# Designing a minibinder against YceD

An isoleucine on a loop of YceD marks one edge of a binding site that runs across an acidic helix to a short strand with exposed backbone. The target is the large ribosomal RNA subunit accumulation protein YceD from Natronocella acetinitrilica, or possibly one domain of it. The binder is a helical miniprotein of 70 residues.

Target sequence: MTSLSPPATVDVARWLDQRREVLGVLPVAGMARLCELLTDDRGSVDVALKLGRDIGRRPVISGELHLNVWLLCQRCLQAFEWRATLPVSIGIVASEAEAEALPESLDPLIVDDGELRLHALIEDEVILGLPIVARHPDEVGCLKAPRSKSQPQAESKPNPFAALESLKRRDD

Starting binder: DDDRRELDEYFYRFRRALKLIERELEKQPDKHKGKREELDELFEELEKADPSNLTKIRRKIRLLLQEVFR

Backbone model:
Amino acid sequence: MTSLSPPATVDVARWLDQRREVLGVLPVAGMARLCELLTDDRGSVDVALKLGRDIGRRPVISGELHLNVWLLCQRCLQAFEWRATLPVSIGIVASEAEAEALPESLDPLIVDDGELRLHALIEDEVILGLPIVARHPDEVGCLKAPRSKSQPQAESKPNPFAALESLKRRDD
Amino acid sequence: DDDRRELDEYFYRFRRALKLIERELEKQPDKHKGKREELDELFEELEKADPSNLTKIRRKIRLLLQEVFR
Repeated sequence: MTSLSPPATVDVARWLDQRREVLGVLPVAGMARLCELLTDDRGSVDVALKLGRDIGRRPVISGELHLNVWLLCQRCLQAFEWRATLPVSIGIVASEAEAEALPESLDPLIVDDGELRLHALIEDEVILGLPIVARHPDEVGCLKAPRSKSQPQAESKPNPFAALESLKRRDD
Repeated sequence: DDDRRELDEYFYRFRRALKLIERELEKQPDKHKGKREELDELFEELEKADPSNLTKIRRKIRLLLQEVFR
């Protein structure tokens, strides 16, 4: 069992100079914004990230997050462990203008004080990577909860505008 | 058909991110001056998204998320 945790913040220039991979494990329970979206705080994120420069000498974070989280299955309403690998490809920039100039293969991260807030970045990537519809990977897990109220997956062929009407912005 | 599924998935994911930002702005209405207007514009842009502008919208949403929660 590795007990190492990635640092919460990283000096960008130092990370570039050291050219070493940031490895470690972050518990889901420590990610408050992520936990607002989940019904369960079990799980962890295995971090394997490195910082390098692309051909244009731009600092680029690359690597993977291997995560497990506990989600509520929308078919049977029972919790299950969801595992995923999220690729990371992020260009570090100093301003919104520089972000607009990034190649399309990179997503931006603005760091204007030289300090990268690494835990926050990881939490953002996990939040953005969560599935829209959470279900057990096979029906065997769902058979333990026979009360399956299938909401219409008839929207399996929706256009974005039809789905939008059910997700109104102002429905507080 | 694969492009449509990808657009739907991006739409729902980024709408979820915008709602999270909205909740945070409502908790601290004075902290993020001007960000509510930026959020409103992004909701409108996302409603009009197509494959040709999705990367631009995705980047704007990511940047707003980063700023509000930094």

All structures and binding effects described here are predicted by computation, and none is measured.

The binder's first helix initially lies against target residues Ile127 to Ile132. Its third helix covers the strand from Asp107 to Ile110 and the helix bearing Asp124, Glu125 and Leu128. Each round mutates the baseline, meaning the best binder so far, and is compared with it.

## Round 1: Glu22 to Phe, Arg59 to Tyr, Phe69 to His

Binder Glu22, in the first helix, has no lasting contact with the target. In the third helix, Arg59 hydrogen-bonds to the backbone of target Leu102, Pro103 and Leu106, and Phe69 rests against target Arg33. The variant is predicted to associate with the target as readily as the baseline, which stays in place.

Tyr59 gives up the backbone bonds and lies against target Ala99 and Pro108, His69 hydrogen-bonds to Arg33, and Phe22 stays clear. As the binder moves, its Arg58 gains a salt bridge to target Glu125, so gains may offset losses.

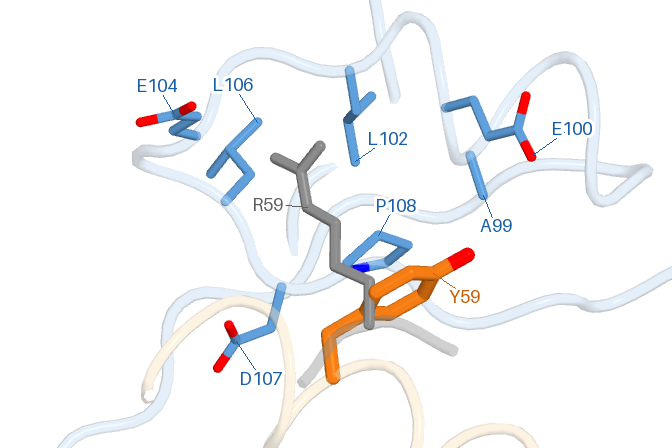
Arg59 to Tyr near target Ala99, Leu102 and Pro108, with the old side chain in gray, the new one in orange and target residues in blue. In every panel, a dashed line is a polar contact in that particular model; some don't hold up in repeat predictions, and the text doesn't count them.

## Round 2: Leu63 to Trp

Binder Leu63, in the third helix, sits against target Pro108 and Ile110. Once tryptophan is in the sequence, predicted affinity is lower, and the mutation is dropped.

The indole keeps those partners and also reaches target Glu96 and Ala99. However, the binder shifts, and its Arg16 and Arg59 lose backbone bonds to target Ile127 and Leu102, respectively. The ring is probably too bulky for this spot.

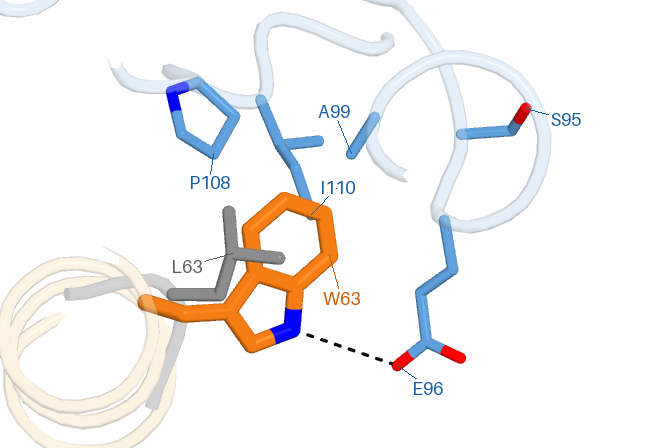
Leu63 to Trp beside target Glu96, Ala99, Pro108 and Ile110.

## Round 3: Glu47 to Gln, Gln66 to Glu

Binder Glu47, in the second helix, is off the interface. Gln66, in the third, hydrogen-bonds to the backbone of target Pro108 and touches Leu109. With these mutations, modelled binding weakens, and neither is kept.

Gln47 remains uninvolved. Glu66 loses the backbone bond and brings a negative charge near target Asp124. A carboxylate cannot donate a hydrogen bond as an amide does, making position 66 the likelier cause, though it is not tested alone.

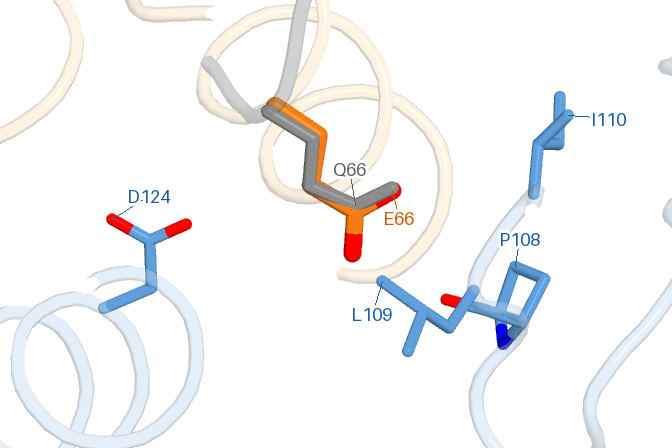
Gln66 to Glu with target Pro108, Leu109, Ile110 and Asp124.

## Round 4: Arg13 to Gln, Arg59 to Lys

Binder Arg13 leans on target Ile132 from the first helix, while Arg59 bonds to the backbone of the target's Leu102 to Leu106 loop. The complex is predicted to stay as stable as before, so the baseline stands.

Gln13 still meets Ile132. Lys59 keeps the bonds to Pro103 and Leu106 but not Leu102, suggesting that its amine can do much of the arginine's job.

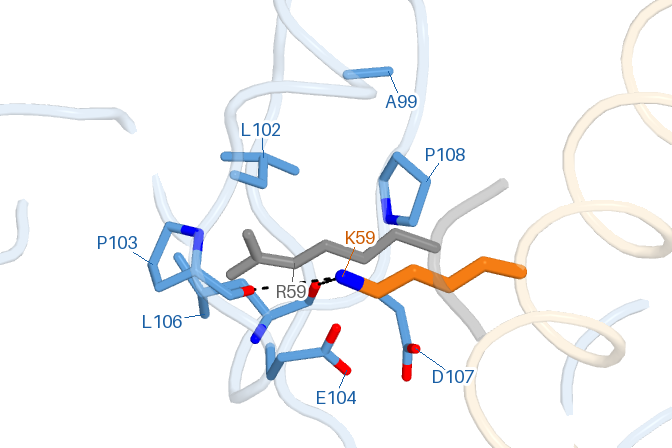
Arg59 to Lys among target Leu102, Pro103, Leu106 and Pro108.

## Round 5: Tyr12 to Gly

Binder Tyr12, in the first helix, lies against target Ile132. The mutation leaves the binder's predicted hold tighter, and this variant becomes the baseline.

Gly12 only grazes Ile132, and the binder settles into a different position. Glycine usually destabilizes a helix, and no new contact at this position explains the gain. Removing the ring may let neighboring residues sit better against the loop.

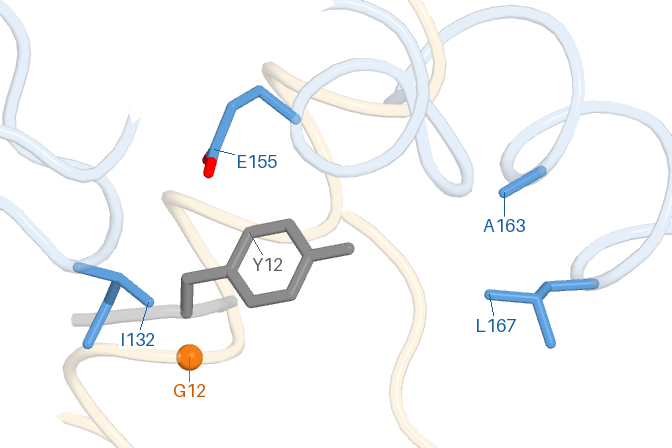
Tyr12 to Gly near target Ile132, Ala163 and Leu167.

## Round 6: Glu6 to Asp

Binder Glu6, early in the first helix, has no persistent partner. Set against the baseline, the variant is an equivalent binder in the prediction and is not adopted.

Asp6 finds no partner either, so shortening this acid seems to matter little.

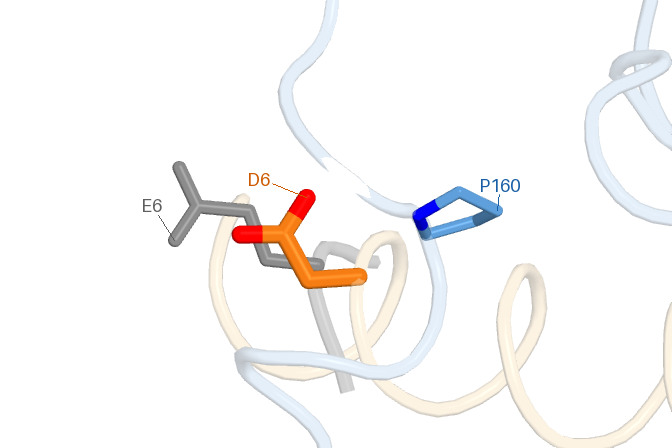
Glu6 to Asp, shown with target Pro160.

## Round 7: Leu65 to Val

Binder Leu65, in the third helix, contacts target Asp124 and Leu128. The valine variant is expected to associate as readily as the baseline, and leucine stays.

The shorter Val65 reaches Asp124 but not Leu128, a hydrophobic contact that appears dispensable.

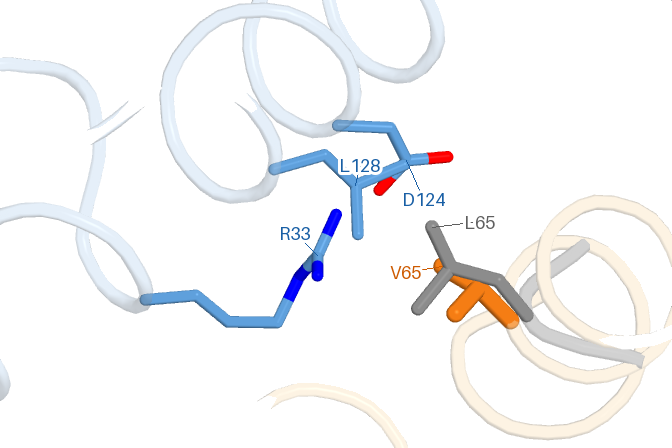
Leu65 to Val beside target Asp124 and Leu128.

## Round 8: Glu9 to Tyr

Binder Glu9, in the first helix, touches target Ile132 and hydrogen-bonds to its backbone. Once tyrosine takes its place, computed affinity is lower, so Glu9 remains.

Tyr9 touches Ile132 without the bond, and binder Arg16 loses its contact with Ile132 as the binder moves. The ring may fit poorly by the loop, but the contacts do not settle the cause.

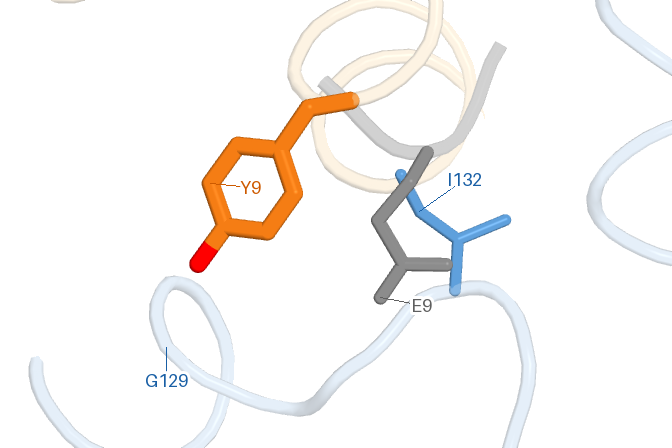
Glu9 to Tyr near target Gly129 and Ile132, with the old binder overlaid on the new pose.

## Round 9: Arg59 to Leu, Arg62 to Leu

In the binder's third helix, Arg59 bonds to the target's loop backbone, and Arg62 forms salt bridges with target Asp107 and Glu125. With both mutations, predicted binding weakens sharply, and the pair is discarded.

Leu59 lies against target Ala99, Glu100 and Pro108, and Leu62 against Asp107 and Leu128, but the polar bonds are gone. Round 1 tolerates losing those of Arg59, so covering the target's acids with a nonpolar residue 62 is a plausible cause. The two effects are not separated.

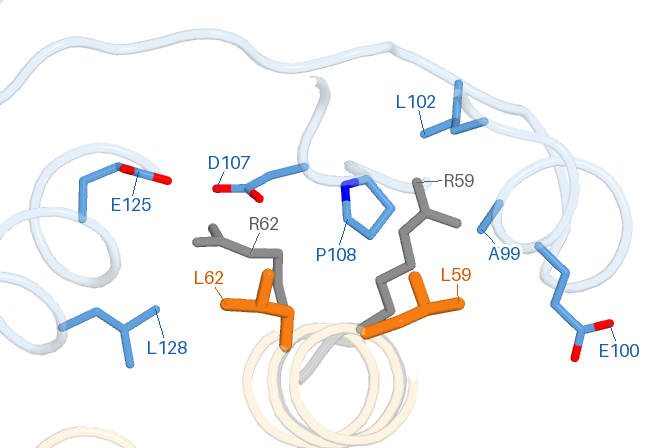
Arg59 to Leu and Arg62 to Leu around target Asp107, Pro108, Glu125 and Leu128.

## Round 10: Glu6 to Ala, Phe69 to Tyr

Binder Glu6 is off the interface, and Phe69 rests on target Arg33. The modelled complex stays as firm as before, and the baseline is unchanged.

Ala6 makes no contact, and Tyr69 keeps the ring against Arg33. Binder Arg23 gains a salt bridge to target Glu36, with no evident net benefit.

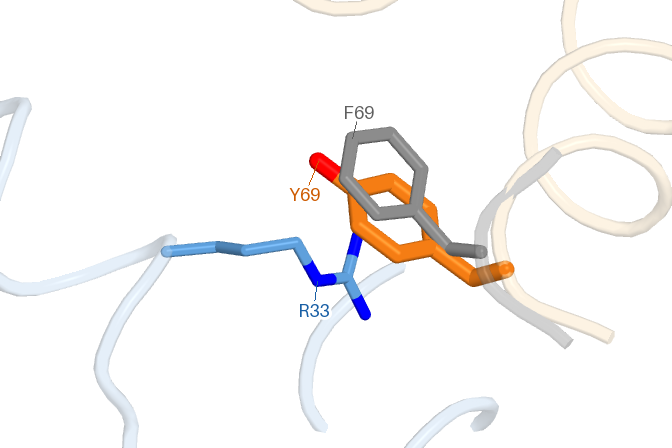
Phe69 to Tyr beside target Arg33.

## Round 11: Glu6 to Asp, Leu7 to Met

Binder Glu6 has no partner, and its neighbor Leu7 only brushes Leu164 and Leu167 in the target's C-terminal tail. The mutations leave the predicted hold as it is and are not retained.

Neither new residue engages the target, suggesting that the brush with the tail contributes little.

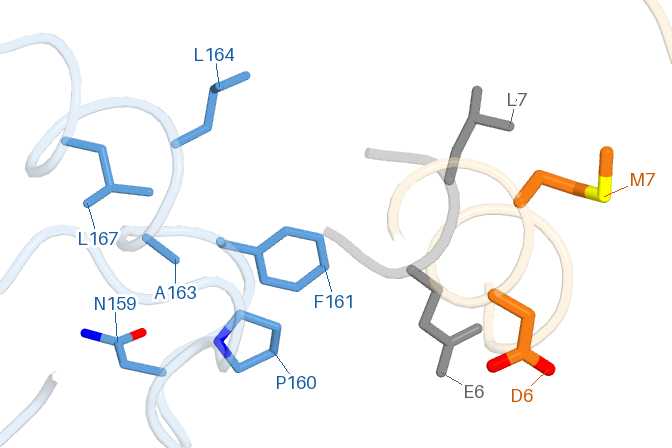
Leu7 to Met and Glu6 to Asp near target Pro160, Leu164 and Leu167.

## Round 12: Arg16 to Lys, Arg70 to Ala

Binder Arg16, in the first helix, hydrogen-bonds to the backbone of target Ile127, Leu130 and Pro131 while touching Leu37, Leu130 and Ile132. The terminal Arg70 lies against the like-charged target Arg117. Set against the baseline, the variant is a weaker predicted binder and is set aside.

Lys16 bonds to the backbone of Pro131 and Ile132 but loses Ile127, Leu130 and Leu37. Ala70 makes no contact. A broad guanidinium probably spans these carbonyls better than an amine, although the change at position 70 may contribute.

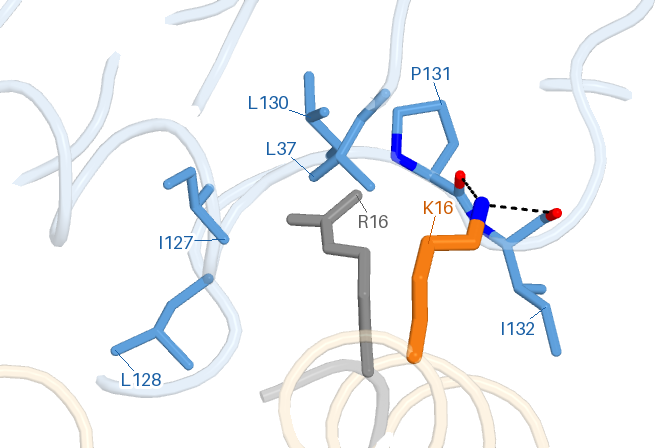
Arg16 to Lys with target Leu37, Ile127, Leu130, Pro131 and Ile132.

## Round 13: Arg23 to Asn

Binder Arg23, in the first helix, has only a glancing contact with target Glu36. The variant is computed to associate as readily as the baseline, and arginine stays.

Asn23 does not reach the target, and the lost contact seems too marginal to matter.

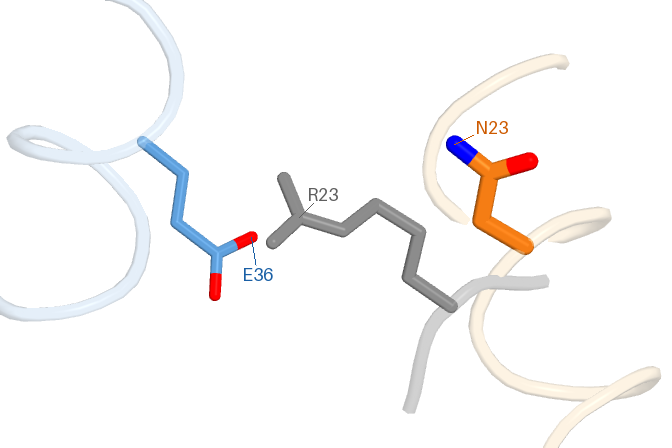
Arg23 to Asn near target Glu36.

## Round 14: Asp3 to Glu

Binder Asp3, near the N-terminus, makes no stable contact. Once glutamate is in the sequence, predicted affinity is unchanged, as is the baseline.

Glu3 keeps the charge and is likewise without a target partner.

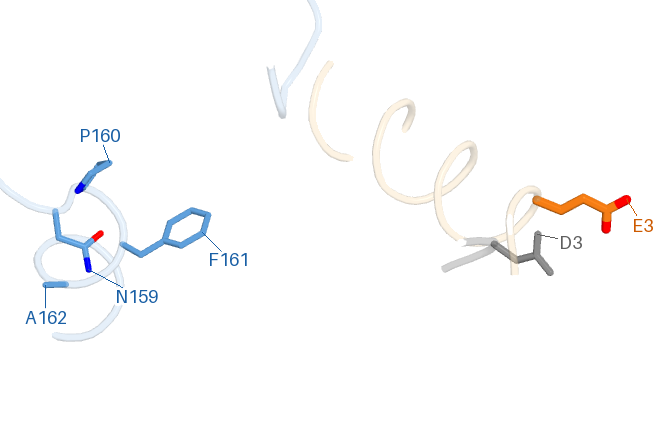
Asp3 to Glu, shown with target Asn159 to Ala162.

## Round 15: Asp8 to Ile, Tyr10 to Ala, Arg13 to Gln

In the binder's first helix, Asp8 and Tyr10 do not engage the target. Arg13 touches target Ile132 and, in this baseline, bonds to the backbone of Leu130. With these mutations, predicted binding improves, and all three enter the baseline.

Gln13 keeps the arginine's contacts, while Ile8 and Ala10 make none. Binder Arg70 also loses its like-charge approach to target Arg117. The contacts explain little of the gain. A steadier helix is possible, but no single mutation can be credited.

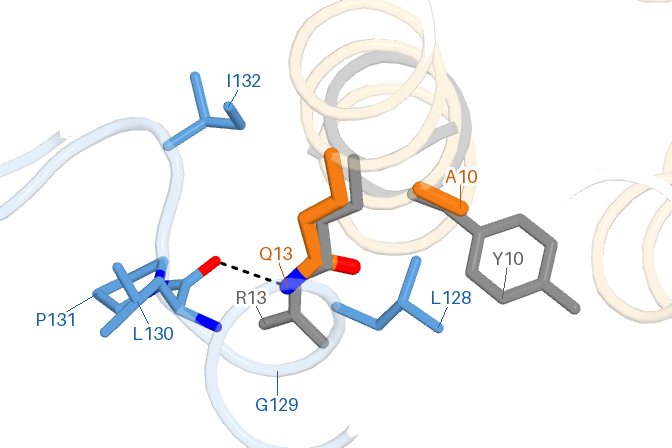
Arg13 to Gln and Tyr10 to Ala near target Leu130, Pro131 and Ile132.

## Round 16: Gln13 to Leu, Arg62 to Glu

Binder Gln13 bonds to the backbone of target Leu130, and Arg62 pairs with target Asp107 and Glu125. Owing to these mutations, the modelled complex weakens greatly, and both are rejected.

Leu13 touches target Ile132 but loses the backbone bond. Glu62 puts a negative charge beside the target's acids. Repulsion is the likely main cost, though the loss at position 13 may add to it.

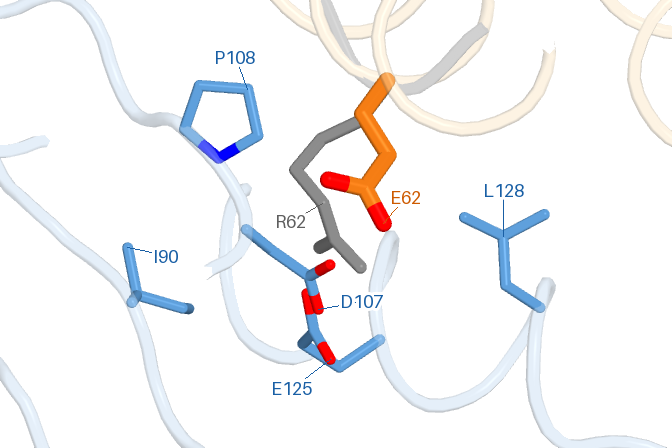
Arg62 to Glu beside target Asp107, Glu125 and Leu128.

## Round 17: Glu9 to Arg

Binder Glu9 contacts target Pro131 and Ile132 and bonds to the latter's backbone. Arginine leaves the predicted hold as it is, and glutamate is retained.

Arg9 merely skims Ile132, and binder Arg16 again loses its contact with that residue. Tyrosine brings similar losses in round 8, on an earlier baseline, so its penalty may reflect the rigid ring more than the missing bond.

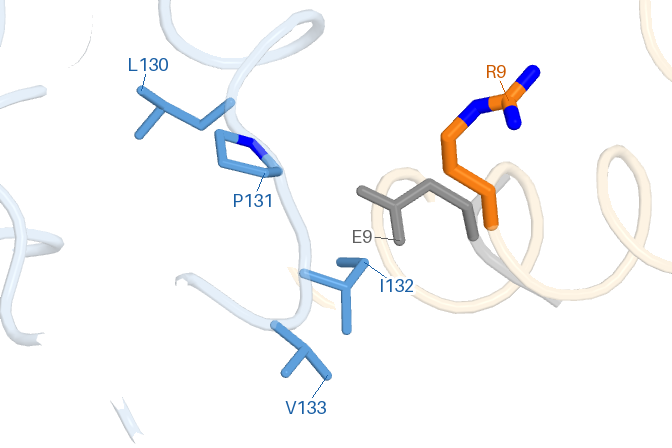
Glu9 to Arg near target Pro131, Ile132 and Val133.

## Round 18: Phe11 to Lys, Arg62 to Gln

Binder Phe11, in the first helix, has no regular target contact, while Arg62 forms salt bridges with target Asp107 and Glu125. Set against the baseline, the variant is a stronger predicted binder, and both mutations are carried forward.

Lys11 stays off the interface. Gln62 hydrogen-bonds to both acids and touches target Leu128, and binder Arg58 gains a salt bridge to Glu125. Together with rounds 9 and 16, this suggests that position 62 needs a hydrogen-bond donor, which need not be charged. Lys11 may share the credit.

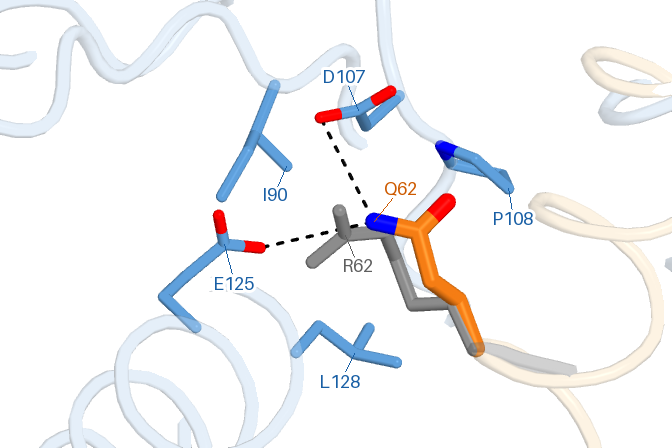
Arg62 to Gln among target Asp107, Glu125 and Leu128.

## The resulting design

The round 18 variant is the best overall. It carries Asp8 to Ile, Tyr10 to Ala, Phe11 to Lys, Tyr12 to Gly, Arg13 to Gln and Arg62 to Gln. It is predicted to bind far better than the starting design, with a confidently modelled interface.

Final binder: DDDRRELIEAKGQFRRALKLIERELEKQPDKHKGKREELDELFEELEKADPSNLTKIRRKIQLLLQEVFR

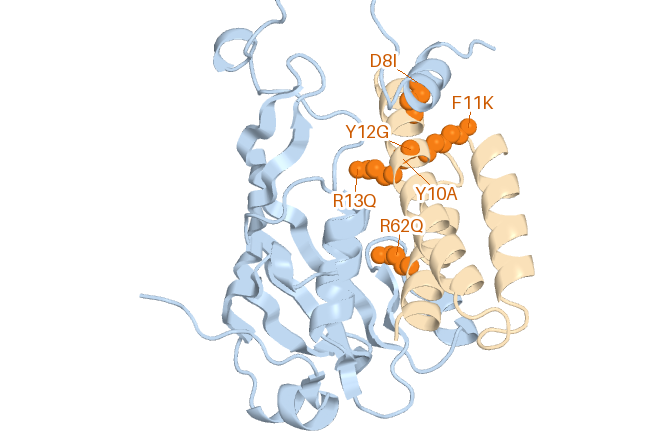
The whole final complex, with the target in pale blue, the binder in pale orange and side chains that differ from the start as orange spheres.

## What the target wants from a binder

The predictions favor hydrogen-bond donors facing the target's exposed backbone. In the binder's first helix, Arg16 and Gln13 serve the stretch from target Ile127 to Ile132, with Leu20 against target Leu37 and Ile127. Glycine is preferred to tyrosine at binder position 12.

In the third helix, the favored arrangement places Gln62 and Arg58 against target Asp107 and Glu125, Gln66 on the strand backbone, and a leucine-sized residue 63 against target Pro108 and Ile110. Binder Arg59 bonds to the neighboring loop, although variants with lysine or tyrosine there hold level. Position 65 accepts valine, position 69 accepts other rings, and the substitutions tried at 3, 6, 7 and 23 make little difference.

The predictions disfavor tyrosine at binder position 9 and tryptophan at 63. On the evidence of combined mutations, they also argue against acids at 62 or 66, leucines at both 59 and 62, and lysine in place of Arg16.